The target is a PilZ domain-containing protein from Acidobacteriota.

Target sequence: MGHEVAERRVNPRVSAVFDLQGIPDEGGVVARMQGADLSLGGLRCTSTADFPEMTQLAVRLLLPLAGEKQTEPVDVKAVVVRRHEIPSATSDDLRYELALFFTGLEGDAKDRISRFLES

Starting binder sequence: MDERYREIVEKFRKNFNGEFDGDPGDPEDLLEILHRFFRRIQSLPEGSREYERAFEIFIAMFEYYEEYREELQ

This is the structural model for those sequences.
Amino acid sequence: MGHEVAERRVNPRVSAVFDLQGIPDEGGVVARMQGADLSLGGLRCTSTADFPEMTQLAVRLLLPLAGEKQTEPVDVKAVVVRRHEIPSATSDDLRYELALFFTGLEGDAKDRISRFLES
Amino acid sequence: MDERYREIVEKFRKNFNGEFDGDPGDPEDLLEILHRFFRRIQSLPEGSREYERAFEIFIAMFEYYEEYREELQ
């Protein structure tokens, strides 16, 4: 009995609004960010600060999970893959759009992001 | 669509042949490949021609991964 047809294990990208912060690994400006979508591979957000591509960040996600009164932060490492300035920003201080790639997502952080994606 | 990504995978294979397990043309393998590729890029001298080429390939592969996930939603 073969198992040649693997069950699809797709990591969905979920459109959602959530708060997060980004801090460069080498130090510097703490950026306040608002997430626009999320997956196990990364996220897209708007940000108060701009960062060059390939900047490594420590990211703190505030994900609203059903059944929790307090939002526990999720800490994950990421790298900036794409950035641009938003020409006609709707928020005075969220002027940059960033795409972030999670460079290491394991354990509890992965589990909590997975729970959010499934909700 | 697939033609564009096939060119990207050929570029990856030509420049980094034999350095990575898995098939970058298979989206189910791609995330792990991207993690390993990112670490490979970190080992290159910043500003070098190889660094810039690797970074461009990495971005293109990441964008394909993002498109694949959108198609499945």

Structures and outcomes alike are computed rather than measured, with each effect drawn from comparing predicted interfaces.

## Trial 1: M1L and Y68L

All told, the M1L/Y68L variant is predicted to bind about as well as the starting design, which remains the reference. Binder position 1 has no stable target contact with either side chain. On the binder's helix 3, Y68 only grazes target V10, and leucine makes no lasting contact, so little changes at the interface.

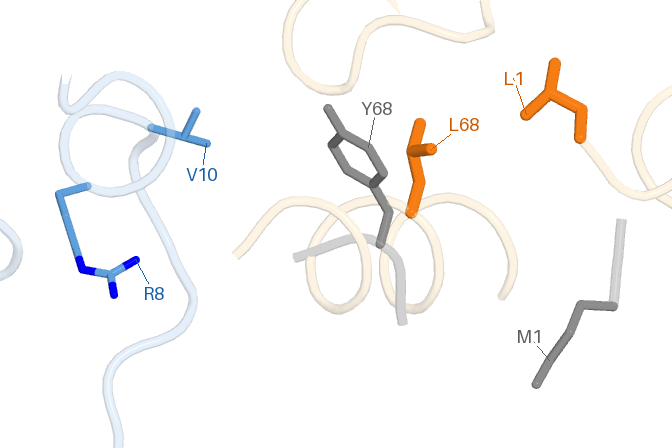
Y68L and M1L with target R8 and V10, showing old side chains in gray, new ones in orange and target residues in blue. These views use one predicted model apiece and draw its polar contacts as dashes; a bond that most other predictions lack is treated as absent in the text.

## Trial 2: Q73F

Binding-wise, the Q73F variant is modelled as essentially unchanged, and the swap is not kept. The binder's C-terminal Q73 rests against target R13 and hydrogen-bonds to its backbone. Phenylalanine cannot make that bond and lies against target P12 instead, so a nonpolar contact may be making up for a polar one.

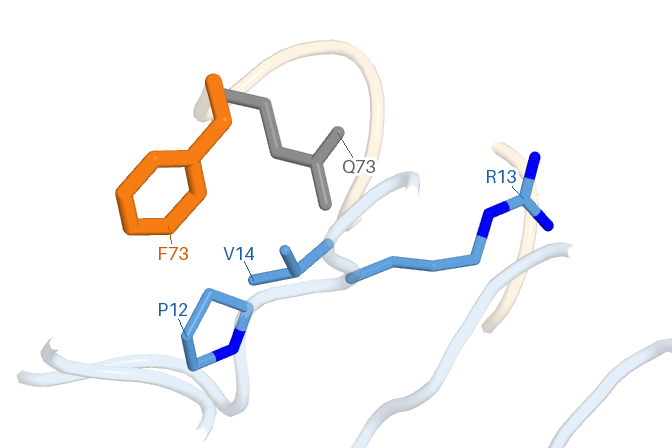
Q73F with target P12, R13 and V14.

## Trial 3: E70D

The computed outcome of E70D is a complex of about the same stability, so the reference stands. Glutamate and aspartate both form a salt bridge from the binder's helix 3 to target R13. The pairing apparently tolerates a shorter side chain of the same charge.

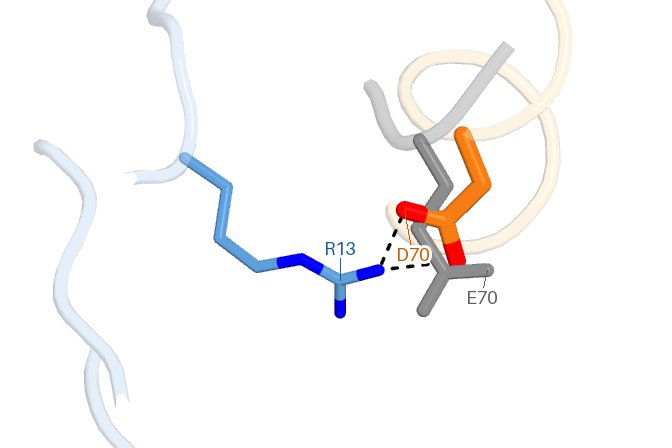
E70D with target R13.

## Trial 4: Y51F and Q73V

With Y51F and Q73V, predicted binding stays level with the reference, and neither swap is kept. Without its hydroxyl, binder residue 51 on helix 3 goes from brushing target M54 to packing against it. At the binder's tail, valine gives up glutamine's hold on target R13 and meets target V10. The pose also shifts, and binder F38 reaches target F101. These gains and losses may cancel.

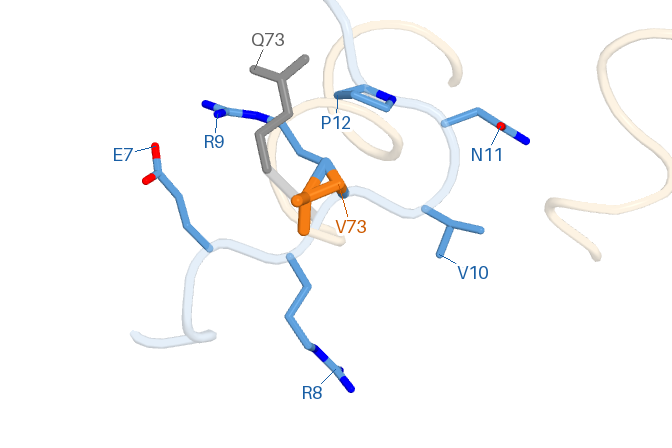
Q73V with target E7 through P12, the old binder overlaid on the new pose.

## Trial 5: N15A and R69L

When N15A and R69L are introduced, the modelled complex is tighter, and this variant becomes the reference. On the binder's helix 3, R69 hydrogen-bonds to target S39 and the backbone of target P12, but also holds a positive charge close to target R13. Leucine loses those bonds and that charge while still touching target N11. Elsewhere, binder E52 meets target M54, binder F55 meets target V79, and binder E66 pairs with target R82.

Relief of charge repulsion is a plausible cause. Binder position 15, on helix 1, has no stable target contact before or after, but neither swap is tested alone.

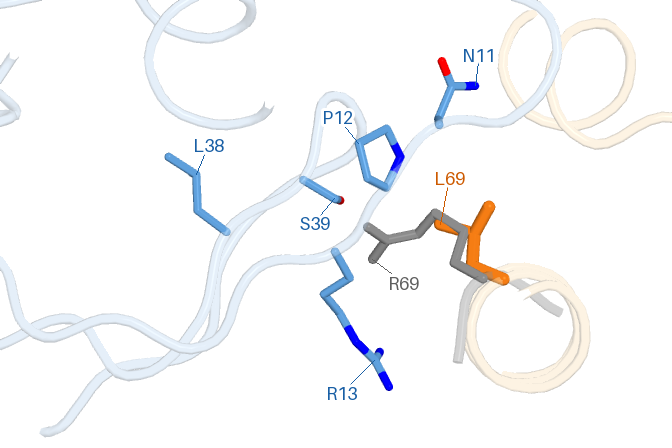
R69L with target N11, P12, R13, L38 and S39.

## Trial 6: E28P and E70V

All told, the E28P/E70V variant is predicted to bind far more weakly and is dropped. In the reference, binder E28 on helix 2 lies against target R9, and binder E70 forms a salt bridge with target R13. The variant cannot be placed reliably on the target, so its contacts are unknown. Valine cannot make the salt bridge and proline may disturb the helix, so either swap could be responsible.

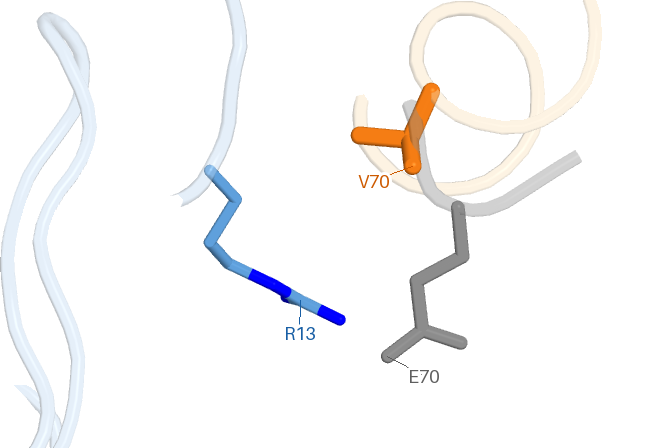
E70V with target R13, the variant overlaid on the reference pose.

## Trial 7: F55M

Binding-wise, F55M is predicted to make little difference and is not carried forward. On the binder's helix 3, F55 spans target E53, M54 and V79, whereas methionine touches only M54. Binder Y51 and E52 lose target M54 while binder F38 gains it, and binder E70 no longer packs against target R13. The contacts do not readily explain why this thinner packing is tolerated.

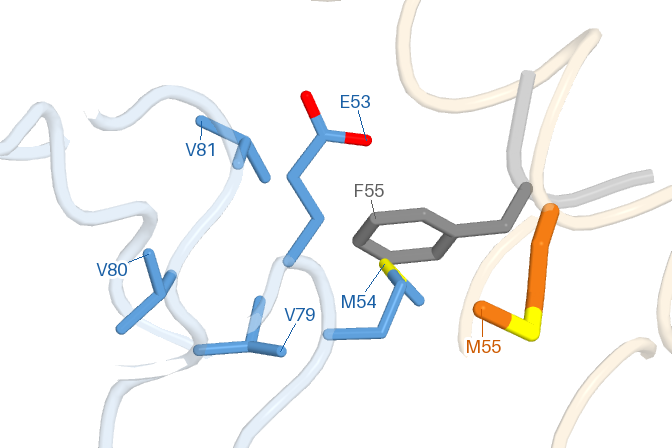
F55M with target E53, M54, V79, V80 and V81.

## Trial 8: Y68V

The computed outcome of Y68V is a much more stable complex, which becomes the reference. Neither tyrosine nor valine at this helix 3 position holds a contact with the target. Elsewhere, binder L31 gains target F101, and binder Y65 hydrogen-bonds to the backbone of target G41. Binder H35 trades its bond to the backbone of target F102 for packing against target T103, while binder E52 and L69 lose target M54 and N11, respectively.

The effect seems indirect, perhaps through how the binder's helices settle together. Leucine here, alongside M1L in an earlier background, brings no gain, so simply removing the ring may not be enough.

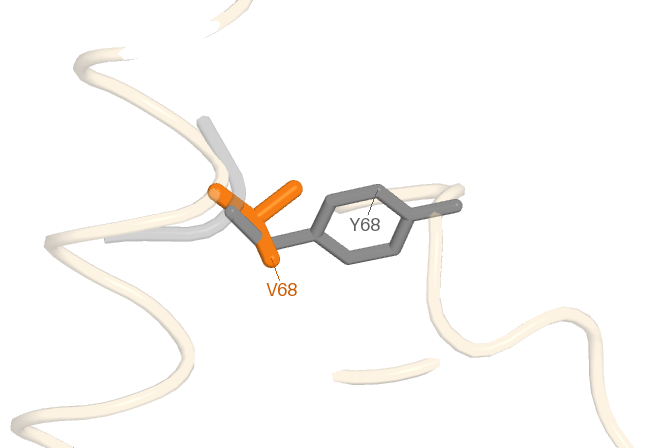
Y68V, with no target residue near enough to draw.

## Trial 9: E66L and L69K

With E66L and L69K, predicted binding deteriorates sharply, and the reference stays. On the binder's helix 3, E66 forms salt bridges with target R44 and R82, whereas leucine merely leans on R44. Binder L69 lies against target P12 and R13, whereas lysine touches target S39. Binder L31 loses target F101, and extra packing by binder F38 and F62 does not compensate. Removing an acid and adding a base probably suits this arginine-rich surface poorly, though each swap's share is unknown.

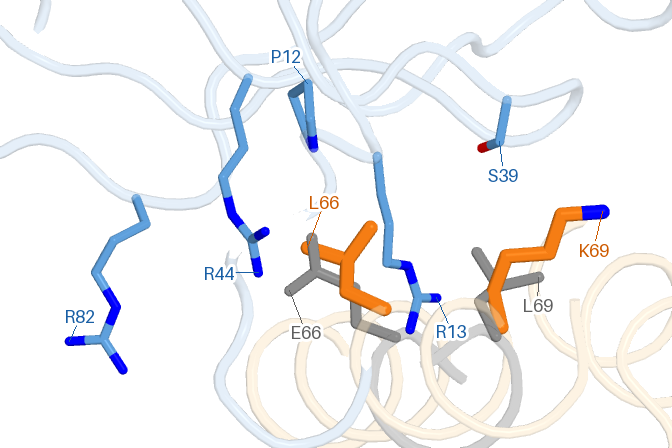
E66L and L69K with target P12, R13, S39, R44 and R82.

## Trial 10: H35N and E63D

When H35N and E63D are introduced, the modelled complex is weaker, so both are dropped. On the binder's helix 2, H35 touches target F101 and T103, while the smaller asparagine keeps only F101. On helix 3, binder D63 turns a glancing contact with target R82 into a salt bridge, and binder E66 gains one with target R13. The lost histidine packing may outweigh these charge pairs, but the swaps are not tested separately.

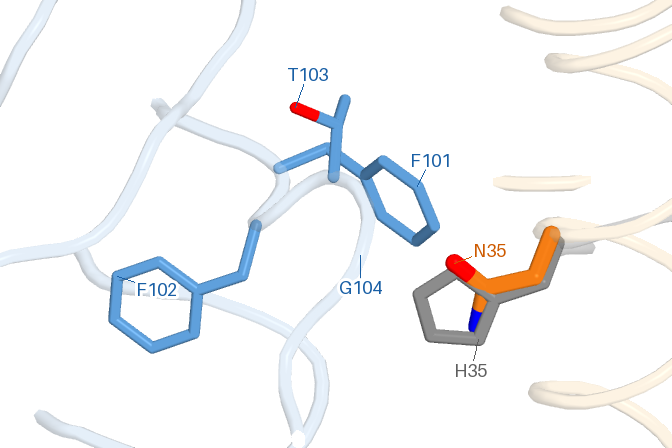
H35N with target F101, F102, T103 and G104.

## Trial 11: F55W

All told, the F55W variant is expected to bind much like the reference, which stays in place. Binder F55 touches target M54 and V79, while tryptophan touches only M54. Binder Q73 also gains packing against target R13. In this setting, the larger ring appears to find no extra surface to cover.

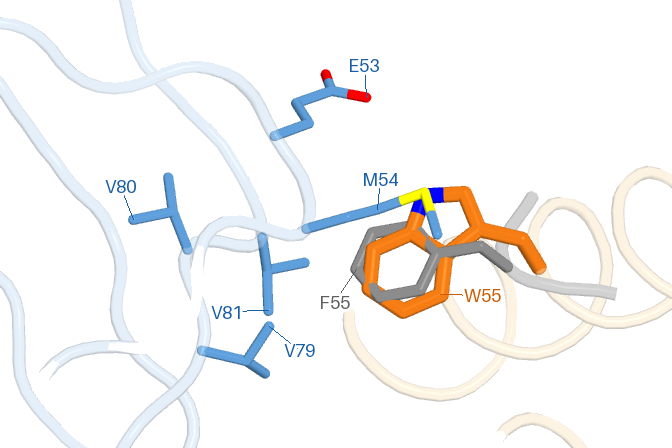
F55W with target E53, M54, V79, V80 and V81.

## Trial 12: L31I and F55W

Binding-wise, the L31I/F55W variant is predicted to be improved, and it becomes the reference. On the binder's helix 2, isoleucine keeps leucine's contacts with target L40 and G41 but releases target F101. Binder W55 gives up phenylalanine's contact with target V79, lies against target E53, M54 and V81, and hydrogen-bonds to E53, as a phenyl ring cannot. Binder E28 and F62 gain target L40 and A99, respectively, and binder Y65 hydrogen-bonds to target S39.

Since F55W alone is neutral, L31I makes the difference here, perhaps by letting the indole seat more fully. Whether L31I helps without W55 is untested.

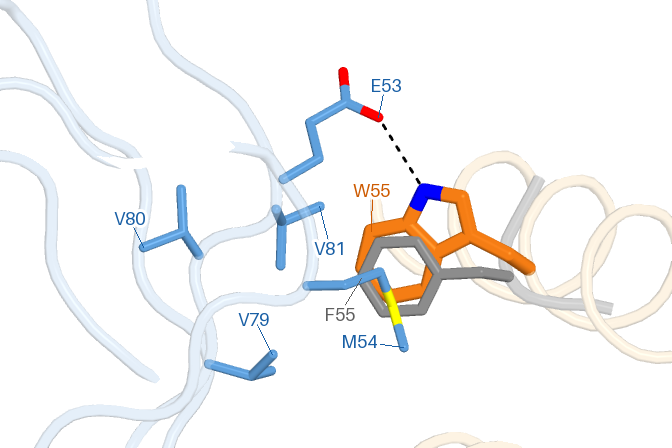
F55W in the L31I/F55W variant, with target E53, M54, V79, V80 and V81.

## Trial 13: I8V

The computed outcome of I8V is a less stable complex, so the binder keeps I8. Neither residue at this helix 1 position has a lasting target contact, yet binder W55 loses its hydrogen bond to target E53 and its packing against target V81. The extra methyl of isoleucine may help support the fold that positions W55.

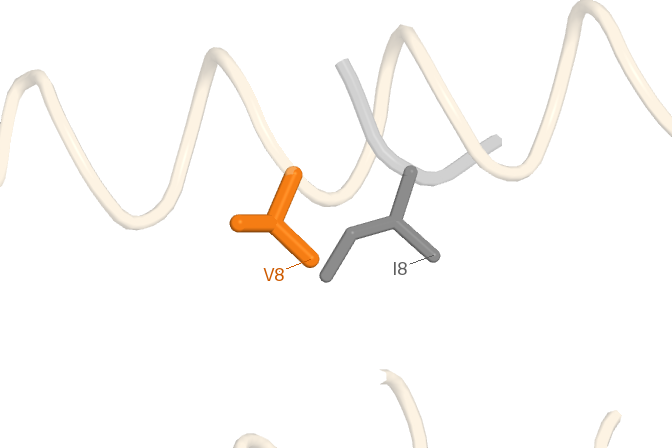
I8V, with no target residue near enough to draw.

## Trial 14: P24L and E71M

With P24L and E71M, predicted binding deteriorates relative to the reference, and neither is kept. Binder position 24, in a loop, and position 71, on helix 3, have no stable target contacts before or after. Still, binder F58 loses target V81 and binder F62 loses target A99. Removing proline may loosen the loop before helix 2, although E71M could also contribute.

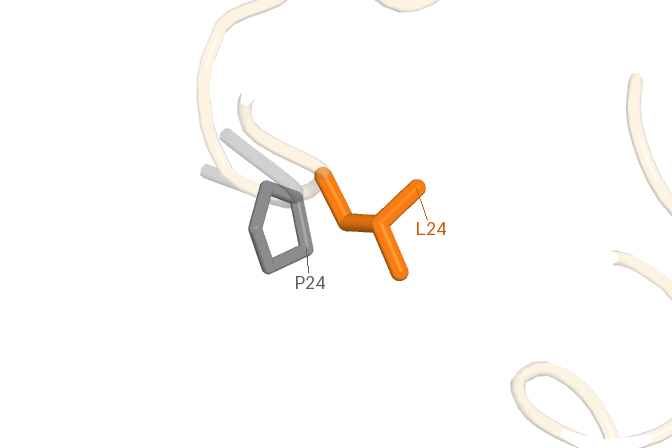
P24L, with no target residue near enough to draw.

## Trial 15: P24L and P27L

When P24L and P27L are introduced, the modelled complex is weaker, and the reference holds. Binder L24 again finds no lasting contact. Early in the binder's helix 2, L27 packs against target P12, which proline only skims. Binder E28, Q42 and I59 gain contacts with target K110, Q56 and V81, respectively, but binder F62 again loses target A99. The repeat casts suspicion on P24L without isolating it.

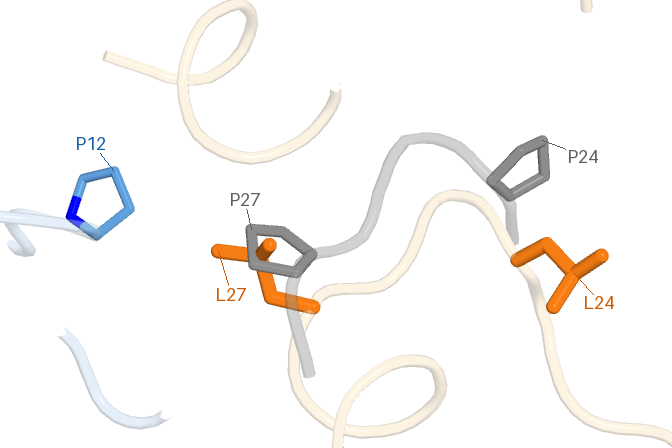
P27L and P24L with target P12.

## Trial 16: F16K and E46K

All told, the F16K/E46K variant is predicted to bind more weakly and is dropped. Neither binder position 16, on helix 1, nor position 46, in a loop, engages the target before or after. Binder F58 and F62 lose target V81 and A99, respectively. Losing the phenylalanine may unsettle the binder's fold, or the added positive charge may be unfavorable against the target's arginines.

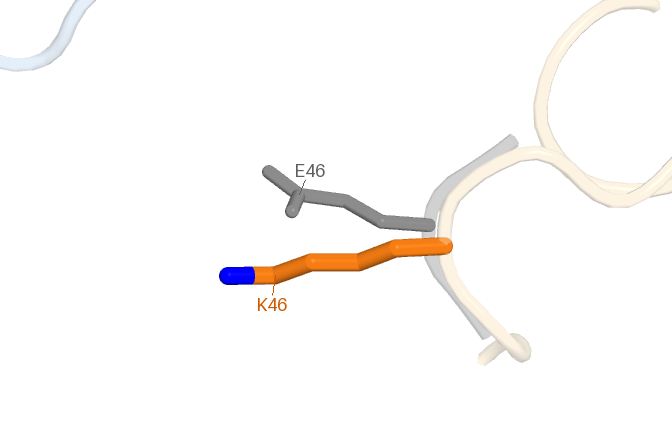
E46K, with no target residue near enough to draw.

## The resulting design

The best design overall, from trial 12, carries N15A, L31I, F55W, Y68V and R69L. It is predicted to bind far more strongly than the starting design, and its interface is modelled with confidence.

Final binder sequence: MDERYREIVEKFRKAFNGEFDGDPGDPEDLIEILHRFFRRIQSLPEGSREYERAWEIFIAMFEYYEEVLEELQ

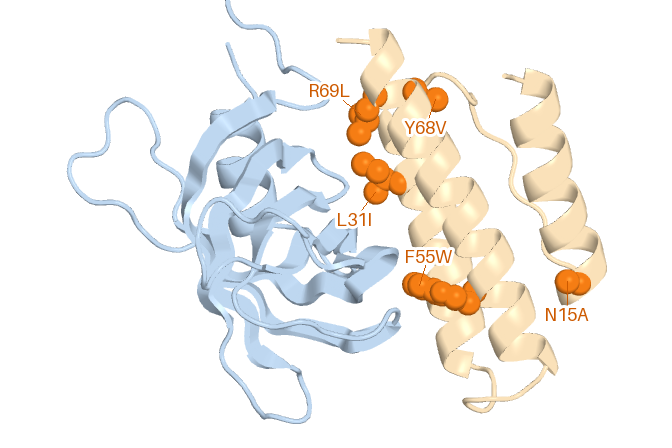
The whole final complex, with the target in pale blue, the binder in pale orange and side chains that differ from the start as orange spheres.

## What this target wants

The predictions favor nonpolar and aromatic side chains over the target patch formed by M54, V79, V81, A99 and F101. Binder L34, H35, F38, Y51, W55, F58 and F62 cover it, with W55 also hydrogen-bonding to target E53. Nearby, binder I31 supplies a branched aliphatic side chain for target L40 and G41, and binder Y65 hydrogen-bonds to target S39 and the G41 backbone.

Facing target R82 and R13, they favor acids at binder positions 66 and 70 and an uncharged leucine at 69. Away from direct contact, they favor valine at binder position 68 and isoleucine at 8, while the terminal position 73 tolerates change.

The predictions argue against a positive charge at binder position 69, nonpolar replacements for binder E66 or E70, proline at binder position 28, and the loss of binder F16, P24 or H35. Each of these cautions rests on paired swaps, so the blame on any single one is tentative.